# An antibody Fv against a PadR family transcriptional regulator

The target is a transcriptional regulator of the PadR family: MENNAQLLKGVLEYCVLRLIEKEPTYGYEIVMQLKQVGFAEISESTLYPLLLRLEQQEKVTVERRPSPKGPSRKYYVITERGTDSLLDFQQEWNRLCGLVEKIFREDRR

The starting Fv, numbered sequentially along each chain, is: VH: EVQLVESGGGLVQPGGSLRLSCAASGFTSDPRRMNWVRQAPGKGLEWVSWINGNGKHKYYADSVKGRFTISRDNAKNSLSLQMNSLRDEDTAVYYCARNGADGAYPYMAVWGQGTTVTVSS VL: DIQMTQSPSSVSASVGDRVTITCRASQGIRSRLAWYQQKPGKAPKFLIYAASKLQSGVPSRFSGSGSGTDFTLTISSLQPEDFATYYCLQTVSNPWTFGGGTKVEIK

The two are predicted to dock like this:
């Protein structure tokens, strides 16, 4: 239970960053996209600390834009540093998945 | 103001090798994605390869994959393209180019003046 | 790979004319499209990214529009220094691909 929560936090940040990479977007839309993929318990309050950390790490920038659905919104735009971070994450994720698969499979040493 | 200067072009026989270099000035503290783009005589632009800022990730056009190797040395602010097994169709002006800051809408902001590679018997 | 088709391949125009160049992608690229200008014997010069965002220092007579698959570059009043070849570039997926180019010539 707690181990799942800690694992999710480390991965969720990069999932959020990837959604921003696909197209500049804002918090509500990120929540809806995460729910659609299967993060049913996600909310803006859970998401906000992740977005602040991404901004502090200069992986995204923030700009206010008019929104078709209401008042102006805080849009997140990925930086080149953010793009590099996703490439690094994807490589490490693939490596980690390979190692975990080896451990969970019966194999001779 | 970032400036890029290519070198290393020349005449080489098919099957030969050549190493291109790109010297950069004005960006020592924030490495950006770098590209090679080529232009055959009388033809359009063709993207060849990129390498990211820290050098860990690279991509190649299918036409050069396995034959060309992109690399960079951030301490020297230099970009390289090692070209092996050269073919007639590799004849082109080769440009190096540096990406702009925007990660959401990538583009090649700064270009060198190019170096000419001729592959001929 | 995403193919980029530019039209026309060339256009003859007079100083002061409005010139429109089109670029079509073989699949949706959202707005990840850039425009470049190239004069003979020179390196390409960056003009526009994100389909419509002008680089600092590019004259306001240049404008870009479009999203998805269909894009245009417009020169509202052609000047002598604008005679060049123009290329679009998609940057949504690797390999990045240029259009075939459009040569703008003085008539």

All structures and binding effects described here are computed predictions, not measurements.

## Heavy CDR-H2 and the target helix

Step 1 mutates heavy glycine 53 to alanine and heavy histidine 57 to tyrosine, both in CDR-H2. The predicted binding outlook is neutral. Ala53, like the glycine, only grazes target Asp84. Tyr57 keeps the histidine's hydrogen bonds to target Asp88 and its contact with Leu87, so one polar ring appears to stand in for another. The starting design remains the parent sequence, the one on which the next step builds.

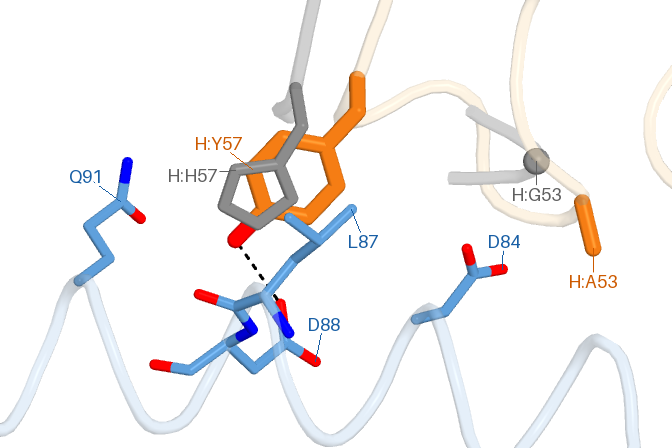
Heavy histidine 57 to tyrosine and glycine 53 to alanine, with old side chains gray, new ones orange, and target Asp84, Leu87, Asp88 and Gln91 blue. Throughout, dashed lines are the polar contacts of just the one model drawn; the text counts only contacts that most of the models share.

Step 2 changes heavy arginine 33 to aspartate and heavy histidine 57 to methionine. This binder is predicted to engage the target far less tightly than the parent sequence, and it cannot be placed reliably. Arg33, in CDR-H1, forms a salt bridge with target Glu80, which aspartate would probably repel. Methionine also lacks the ring nitrogens that let histidine bond to target Asp88.

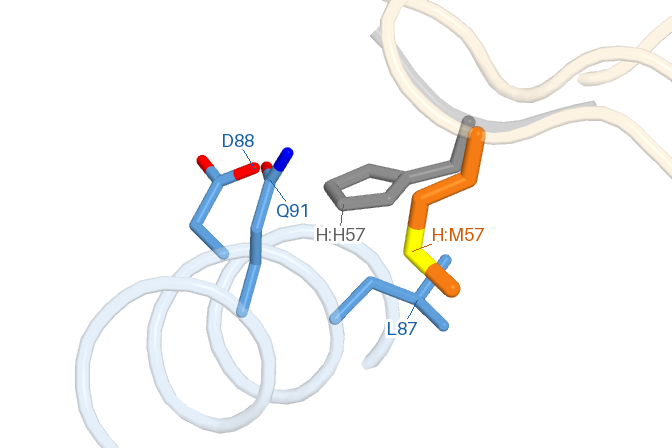
Heavy histidine 57 to methionine, overlaid on the parent pose beside target Leu87, Asp88 and Gln91.

## The light chain loops and their heavy chain partners

Step 3 mutates light arginine 30 to tyrosine and light tryptophan 96 to tyrosine. For predicted binding, the pair is beneficial, and both are carried forward. In CDR-L1, Tyr30 rests against target Lys22 and Glu23, replacing a hydrogen bond to the Lys22 backbone. Position 96, in CDR-L3, makes no lasting contact either way. Heavy Arg33 and Lys56 gain salt bridges to target Asp84 and Asp88, respectively, which may outweigh the loss of backbone bonds between CDR-H3 and target Ile78.

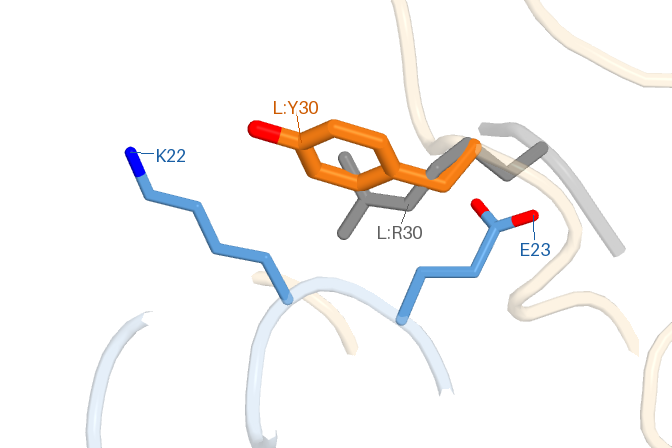
Light arginine 30 to tyrosine, with target Lys22 and Glu23.

Step 4 changes heavy asparagine 52 to lysine and heavy tyrosine 105 to asparagine. The substitutions greatly reduce predicted affinity and leave no dependable model of the complex. In the parent sequence, Asn52 lies against target Asp84, while Tyr105, in CDR-H3, brushes target Ile78. Lysine may fit poorly despite its complementary charge, but these contacts do not settle the cause.

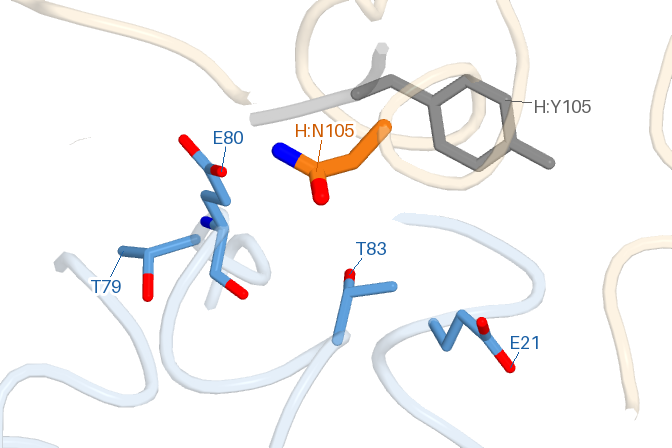
Heavy tyrosine 105 to asparagine, with target Glu21, Thr79, Glu80 and Thr83.

Step 5 mutates heavy proline 31 to aspartate and light valine 92 to arginine. The computed outlook is positive, and this becomes the parent sequence. Neither old residue touches the target consistently. Now Asp31 approaches the oppositely charged target Arg81, and the long Arg92 reaches from CDR-L3 to hydrogen-bond with the target Lys22 backbone. The binder also shifts, and heavy Tyr105 gains a hydrogen bond to target Glu63. Either mutation could be responsible.

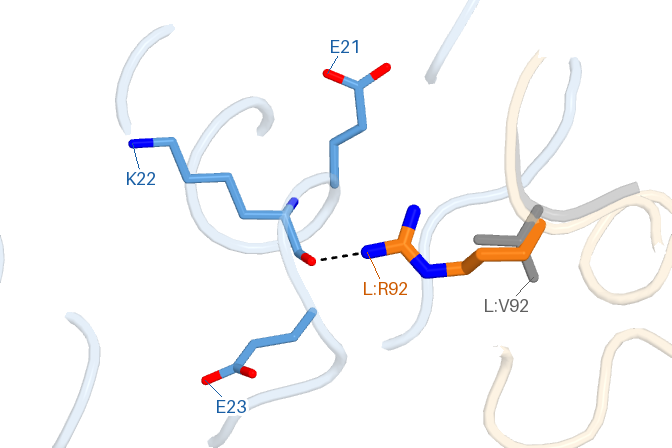
Light valine 92 to arginine beside target Glu21, Lys22 and Glu23, with the old binder overlaid on the new pose.

Step 6 changes heavy tyrosine 105 to histidine and light arginine 32 to tryptophan. The variant is expected to bind less tightly than the parent sequence. The shorter His105 loses the hydrogen bond and packing with target Glu63. Trp32, in CDR-L1, leans on target Ile78 but gives up the arginine's bond to its backbone. These losses, along with that of the salt bridge from heavy Arg33 to target Glu80, plausibly explain the decline.

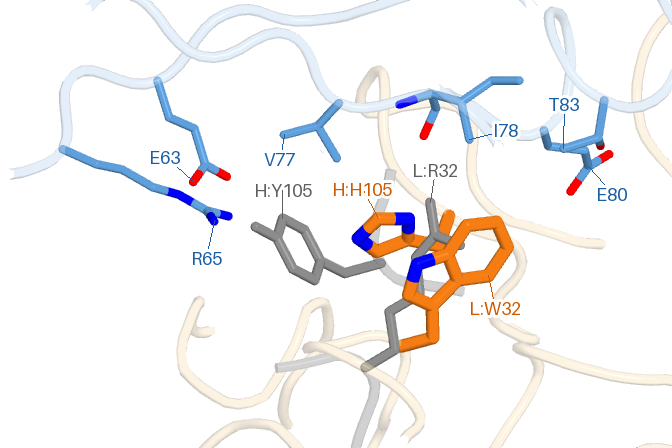
Heavy tyrosine 105 to histidine and light arginine 32 to tryptophan, with target residues including Glu63, Ile78 and Glu80.

## CDR-H3 beside target Glu80 and Arg81

Step 7 mutates heavy glycine 103 to serine and heavy alanine 104 to glutamine. The pair is strongly detrimental to modelled binding. In the parent sequence, Gly103 bonds backbone to backbone with target Glu80, and Ala104 skims the surface around target Val77. Ser103 hydrogen-bonds to Glu80, and Gln104 reaches the target backbone at Ile20, Glu21 and Ile78. However, heavy Asn52 and His57 lose their packing against target Asp84, so the new bonds may come at the expense of fit elsewhere.

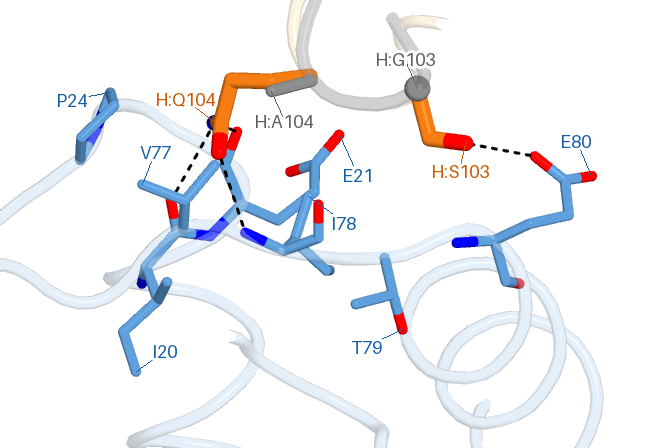
Heavy glycine 103 to serine and alanine 104 to glutamine near target Ile20, Glu21, Ile78 and Glu80, with the old binder overlaid on the new pose.

Step 8 changes heavy aspartate 31 to glutamate and heavy glycine 103 to glutamate. The substitutions are neutral for predicted affinity and are not kept. Glu31 loses the faint contact with target Arg81. Glu103 retains the backbone bond to target Glu80, lies against Thr79 and Glu80, and bonds to the Arg81 backbone. Its negative charge sits close to that of Glu80, which may cancel those gains.

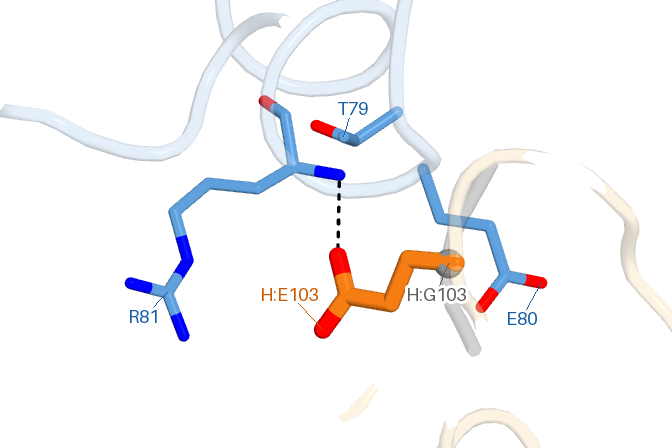
Heavy glycine 103 to glutamate, with target Thr79, Glu80 and Arg81.

Step 9 mutates heavy glycine 103 to lysine and heavy tyrosine 105 to phenylalanine. The predicted outlook is strongly negative, and no trustworthy pose emerges. Phenylalanine lacks the hydroxyl that tyrosine offers target Glu63, while lysine could bring positive charge near target Arg81. Both explanations are inferred from the parent structure.

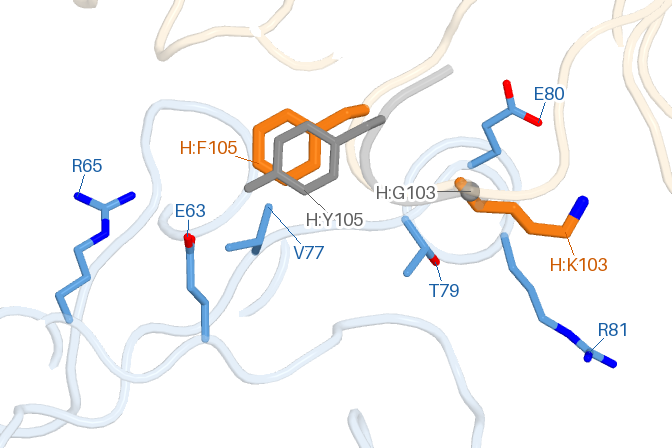
Heavy glycine 103 to lysine and tyrosine 105 to phenylalanine, with target residues including Glu63, Glu80 and Arg81.

Step 10 changes heavy asparagine 54 to serine and heavy glycine 103 to glutamate. This binder is predicted to hold the target about as tightly as the parent sequence, which stays. Position 54, in CDR-H2, has no stable contact before or after. Glu103 keeps the backbone bond and here forms a salt bridge with target Arg81, an attraction perhaps offset by repulsion from neighbouring Glu80.

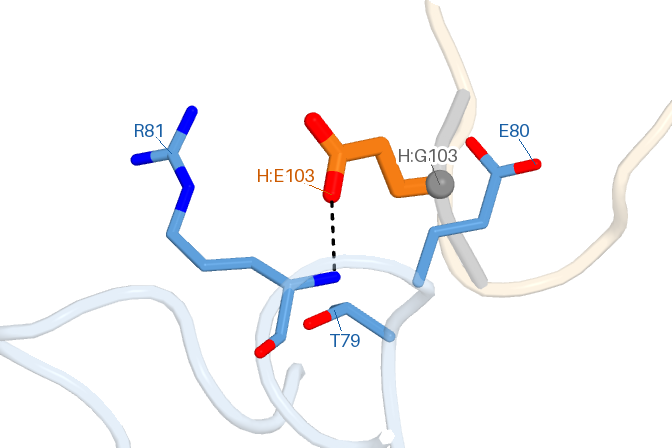
Heavy glycine 103 to glutamate beside target Thr79, Glu80 and Arg81.

Step 11 mutates heavy glycine 103 to glutamate and light arginine 92 to glutamine. As far as computed binding goes, the pair is neutral, and neither is retained. Glu103 again sits near both target Glu80 and Arg81. Gln92 only grazes target Lys22, so the arginine's bond to that backbone is either dispensable or compensated for here.

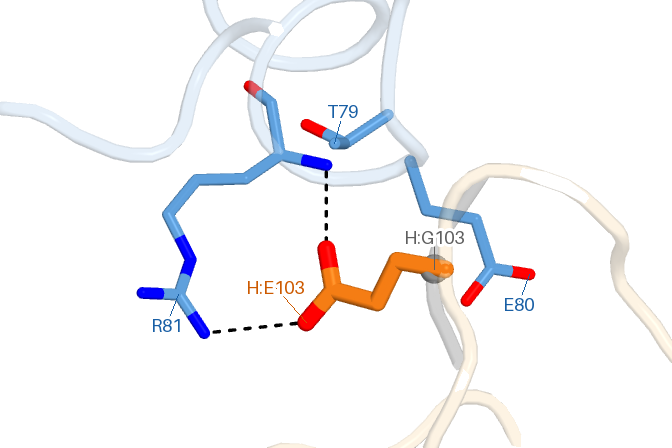
Heavy glycine 103 to glutamate, shown against target Thr79, Glu80 and Arg81.

Step 12 changes heavy glycine 103 to arginine and light tyrosine 30 to arginine. Together they sharply reduce predicted affinity. Arg103 keeps the backbone bond to target Glu80 but places its charge close to target Arg81. Light Arg30 gives up packing against target Pro24 and Val77 for a salt bridge with Glu23 and a bond to the Lys22 backbone. Repulsion and lost nonpolar contact may both contribute.

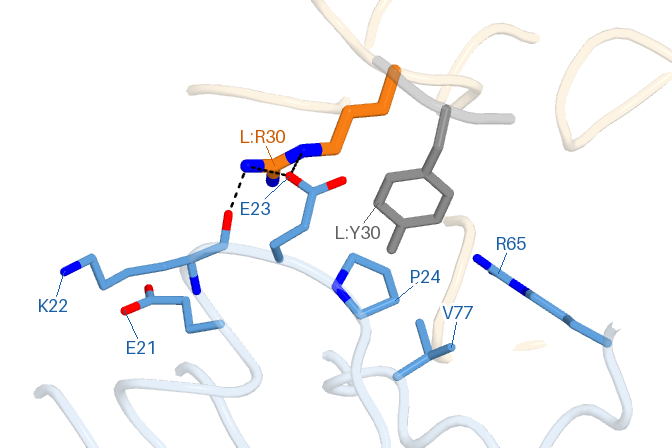
Light tyrosine 30 to arginine, with target residues including Lys22, Glu23, Pro24 and Val77.

## The rest of CDR-H3 and the surrounding loops

Step 13 mutates heavy asparagine 99 to tyrosine and heavy proline 106 to lysine. The modelled binding outlook is strongly negative, with no reliable placement of the binder. Both original residues meet target Glu80, Asn99 through a hydrogen bond and Pro106 through packing. Larger side chains may crowd that glutamate, and removing proline may loosen the loop.

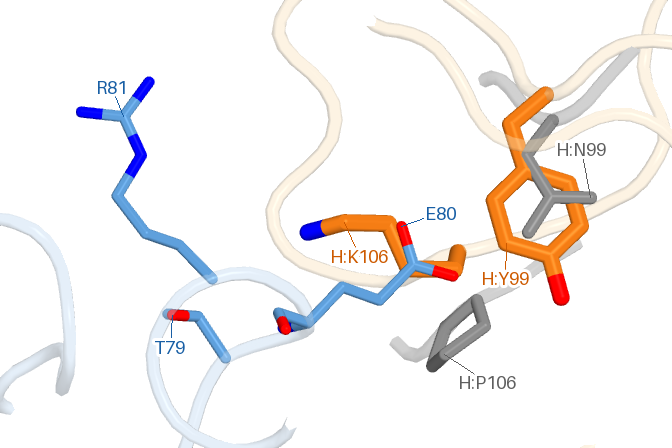
Heavy asparagine 99 to tyrosine and proline 106 to lysine, overlaid on the parent pose beside target Thr79, Glu80 and Arg81.

Step 14 changes heavy asparagine 99 to lysine and heavy alanine 104 to serine. The variant is expected to bind far less tightly than the parent sequence. Lys99 forms a salt bridge with target Glu80, and Ser104 bonds to the target Ile78 backbone. Yet the binder shifts, and heavy Arg33 loses its salt bridges to target Glu80 and Asp84. The added lysine may be displacing an established partner of Glu80.

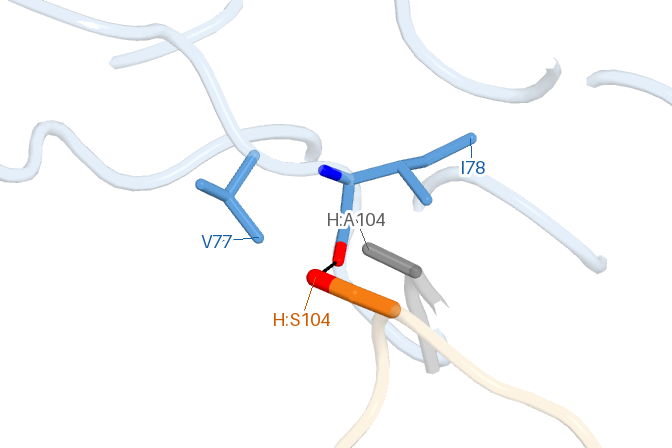
Heavy alanine 104 to serine near target Val77 and Ile78, with the old binder overlaid on the new pose.

Step 15 mutates heavy alanine 104 to serine and light arginine 92 to tryptophan. For predicted binding, this is highly detrimental. Ser104 gains hydrogen bonds to target Thr61 and the backbone of Val77 and Ile78. Trp92 rests on target Lys22 without bonding to it, and light Arg32 loses its bond to target Ile78. Since losing the Lys22 bond is tolerated in step 11, tryptophan's bulk or serine's polarity seems a likelier cause.

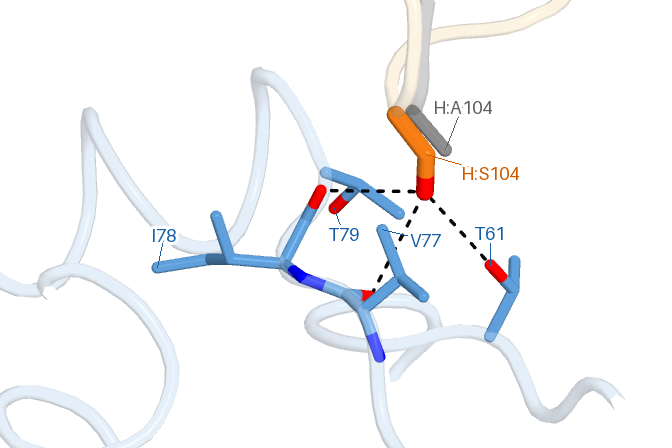
Heavy alanine 104 to serine, with target Thr61, Val77, Ile78 and Thr79.

Step 16 changes heavy tyrosine 107 to serine and light tyrosine 30 to isoleucine. The substitutions enhance predicted affinity and enter the parent sequence. Neither residue at heavy 107, in CDR-H3, makes a persistent target contact. Light Ile30 keeps a nonpolar contact with target Pro24 but not Val77. The contacts alone do not explain the gain.

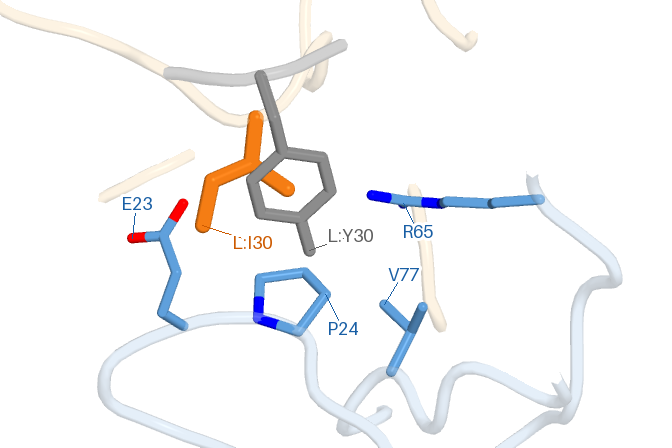
Light tyrosine 30 to isoleucine, with target Glu23, Pro24, Arg65 and Val77.

Step 17 mutates heavy glycine 103 to tyrosine and heavy proline 106 to tyrosine. The computed outlook is strongly negative. Tyr103 loses the backbone bond to target Glu80, although Tyr106 still touches that residue and bonds to target Thr83. The binder moves, possibly to make room for the rings. Heavy Arg33 loses its salt bridge to Glu80, and heavy Tyr105 its bond to target Glu63.

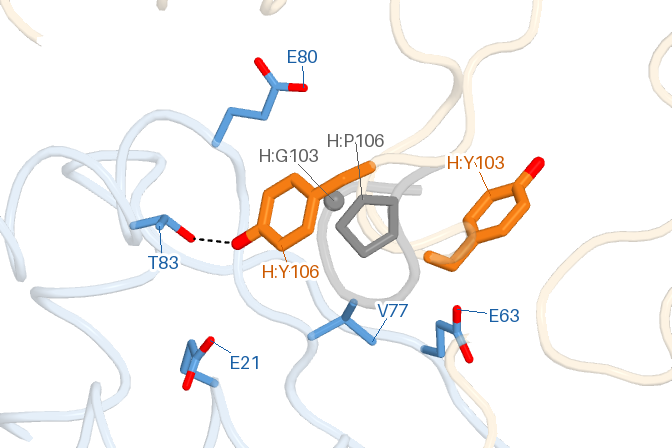
Heavy glycine 103 to tyrosine and proline 106 to tyrosine near target Glu63, Val77, Glu80 and Thr83, with the old binder overlaid on the new pose.

Step 18 changes heavy asparagine 52 to valine and heavy tyrosine 105 to asparagine. This binder is predicted to engage far less tightly than the parent sequence, and its pose is uncertain. Valine's side chain cannot replace the hydrogen bond from Asn52 to target Asp84, and Asn105 is probably too short to reach target Glu63.

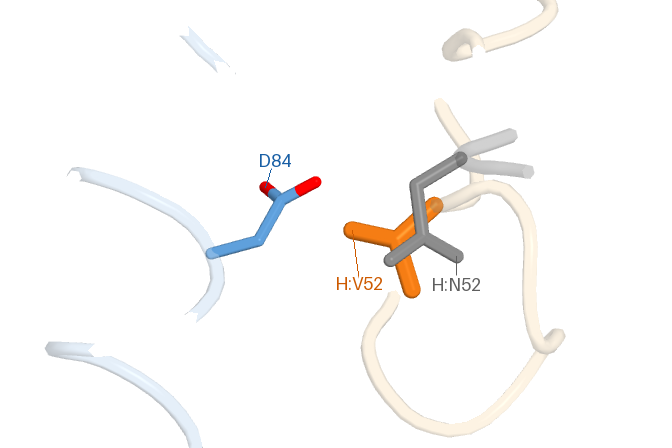
Heavy asparagine 52 to valine, with target Asp84.

## The whole interface

The best design comes from step 16 and is predicted to bind far better than the start, with a confidently modelled interface. It carries heavy Asp31 and Ser107 and light Ile30, Arg92 and Tyr96.

Its sequence is: VH: EVQLVESGGGLVQPGGSLRLSCAASGFTSDDRRMNWVRQAPGKGLEWVSWINGNGKHKYYADSVKGRFTISRDNAKNSLSLQMNSLRDEDTAVYYCARNGADGAYPSMAVWGQGTTVTVSS VL: DIQMTQSPSSVSASVGDRVTITCRASQGIISRLAWYQQKPGKAPKFLIYAASKLQSGVPSRFSGSGSGTDFTLTISSLQPEDFATYYCLQTRSNPYTFGGGTKVEIK

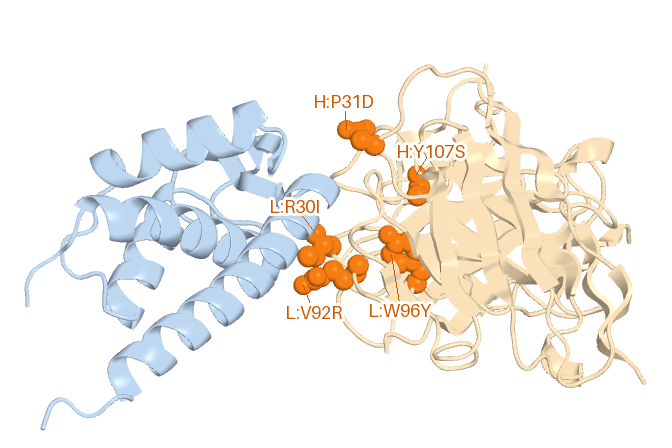
The final complex, with the target pale blue, the binder pale orange, and side chains that differ from the start as orange spheres.

Because every step pairs mutations, preferences at single positions are inferences. The predictions favor charged and polar partners along the target's largely acidic helix. In the heavy chain, Arg33 pairs with target Glu80 and Asp84, Lys56 with target Asp88, and Asp31 with target Arg81. Short amides at heavy 52 and 99 bond to target Asp84 and Glu80, and a polar ring at heavy 57 meets target Leu87 and Asp88.

In heavy CDR-H3, they favor glycine at 103, with glutamate tolerated, a small nonpolar Ala104 against target Val77, Tyr105 reaching target Glu63, and a compact Pro106 against target Glu80. In the light chain, they favor a nonpolar side chain at 30 against target Pro24 and arginines at 32 and 92 bonding to the target backbone, with glutamine apparently tolerated at 92.

The predictions disfavor variants with an acid at heavy 33, lysine at heavy 52 or 99, a basic or aromatic residue at heavy 103 or 106, a polar residue at heavy 104, or a replacement for heavy Tyr105. Above all, they argue against adding a local bond at the cost of the network around target Glu80 and Asp84.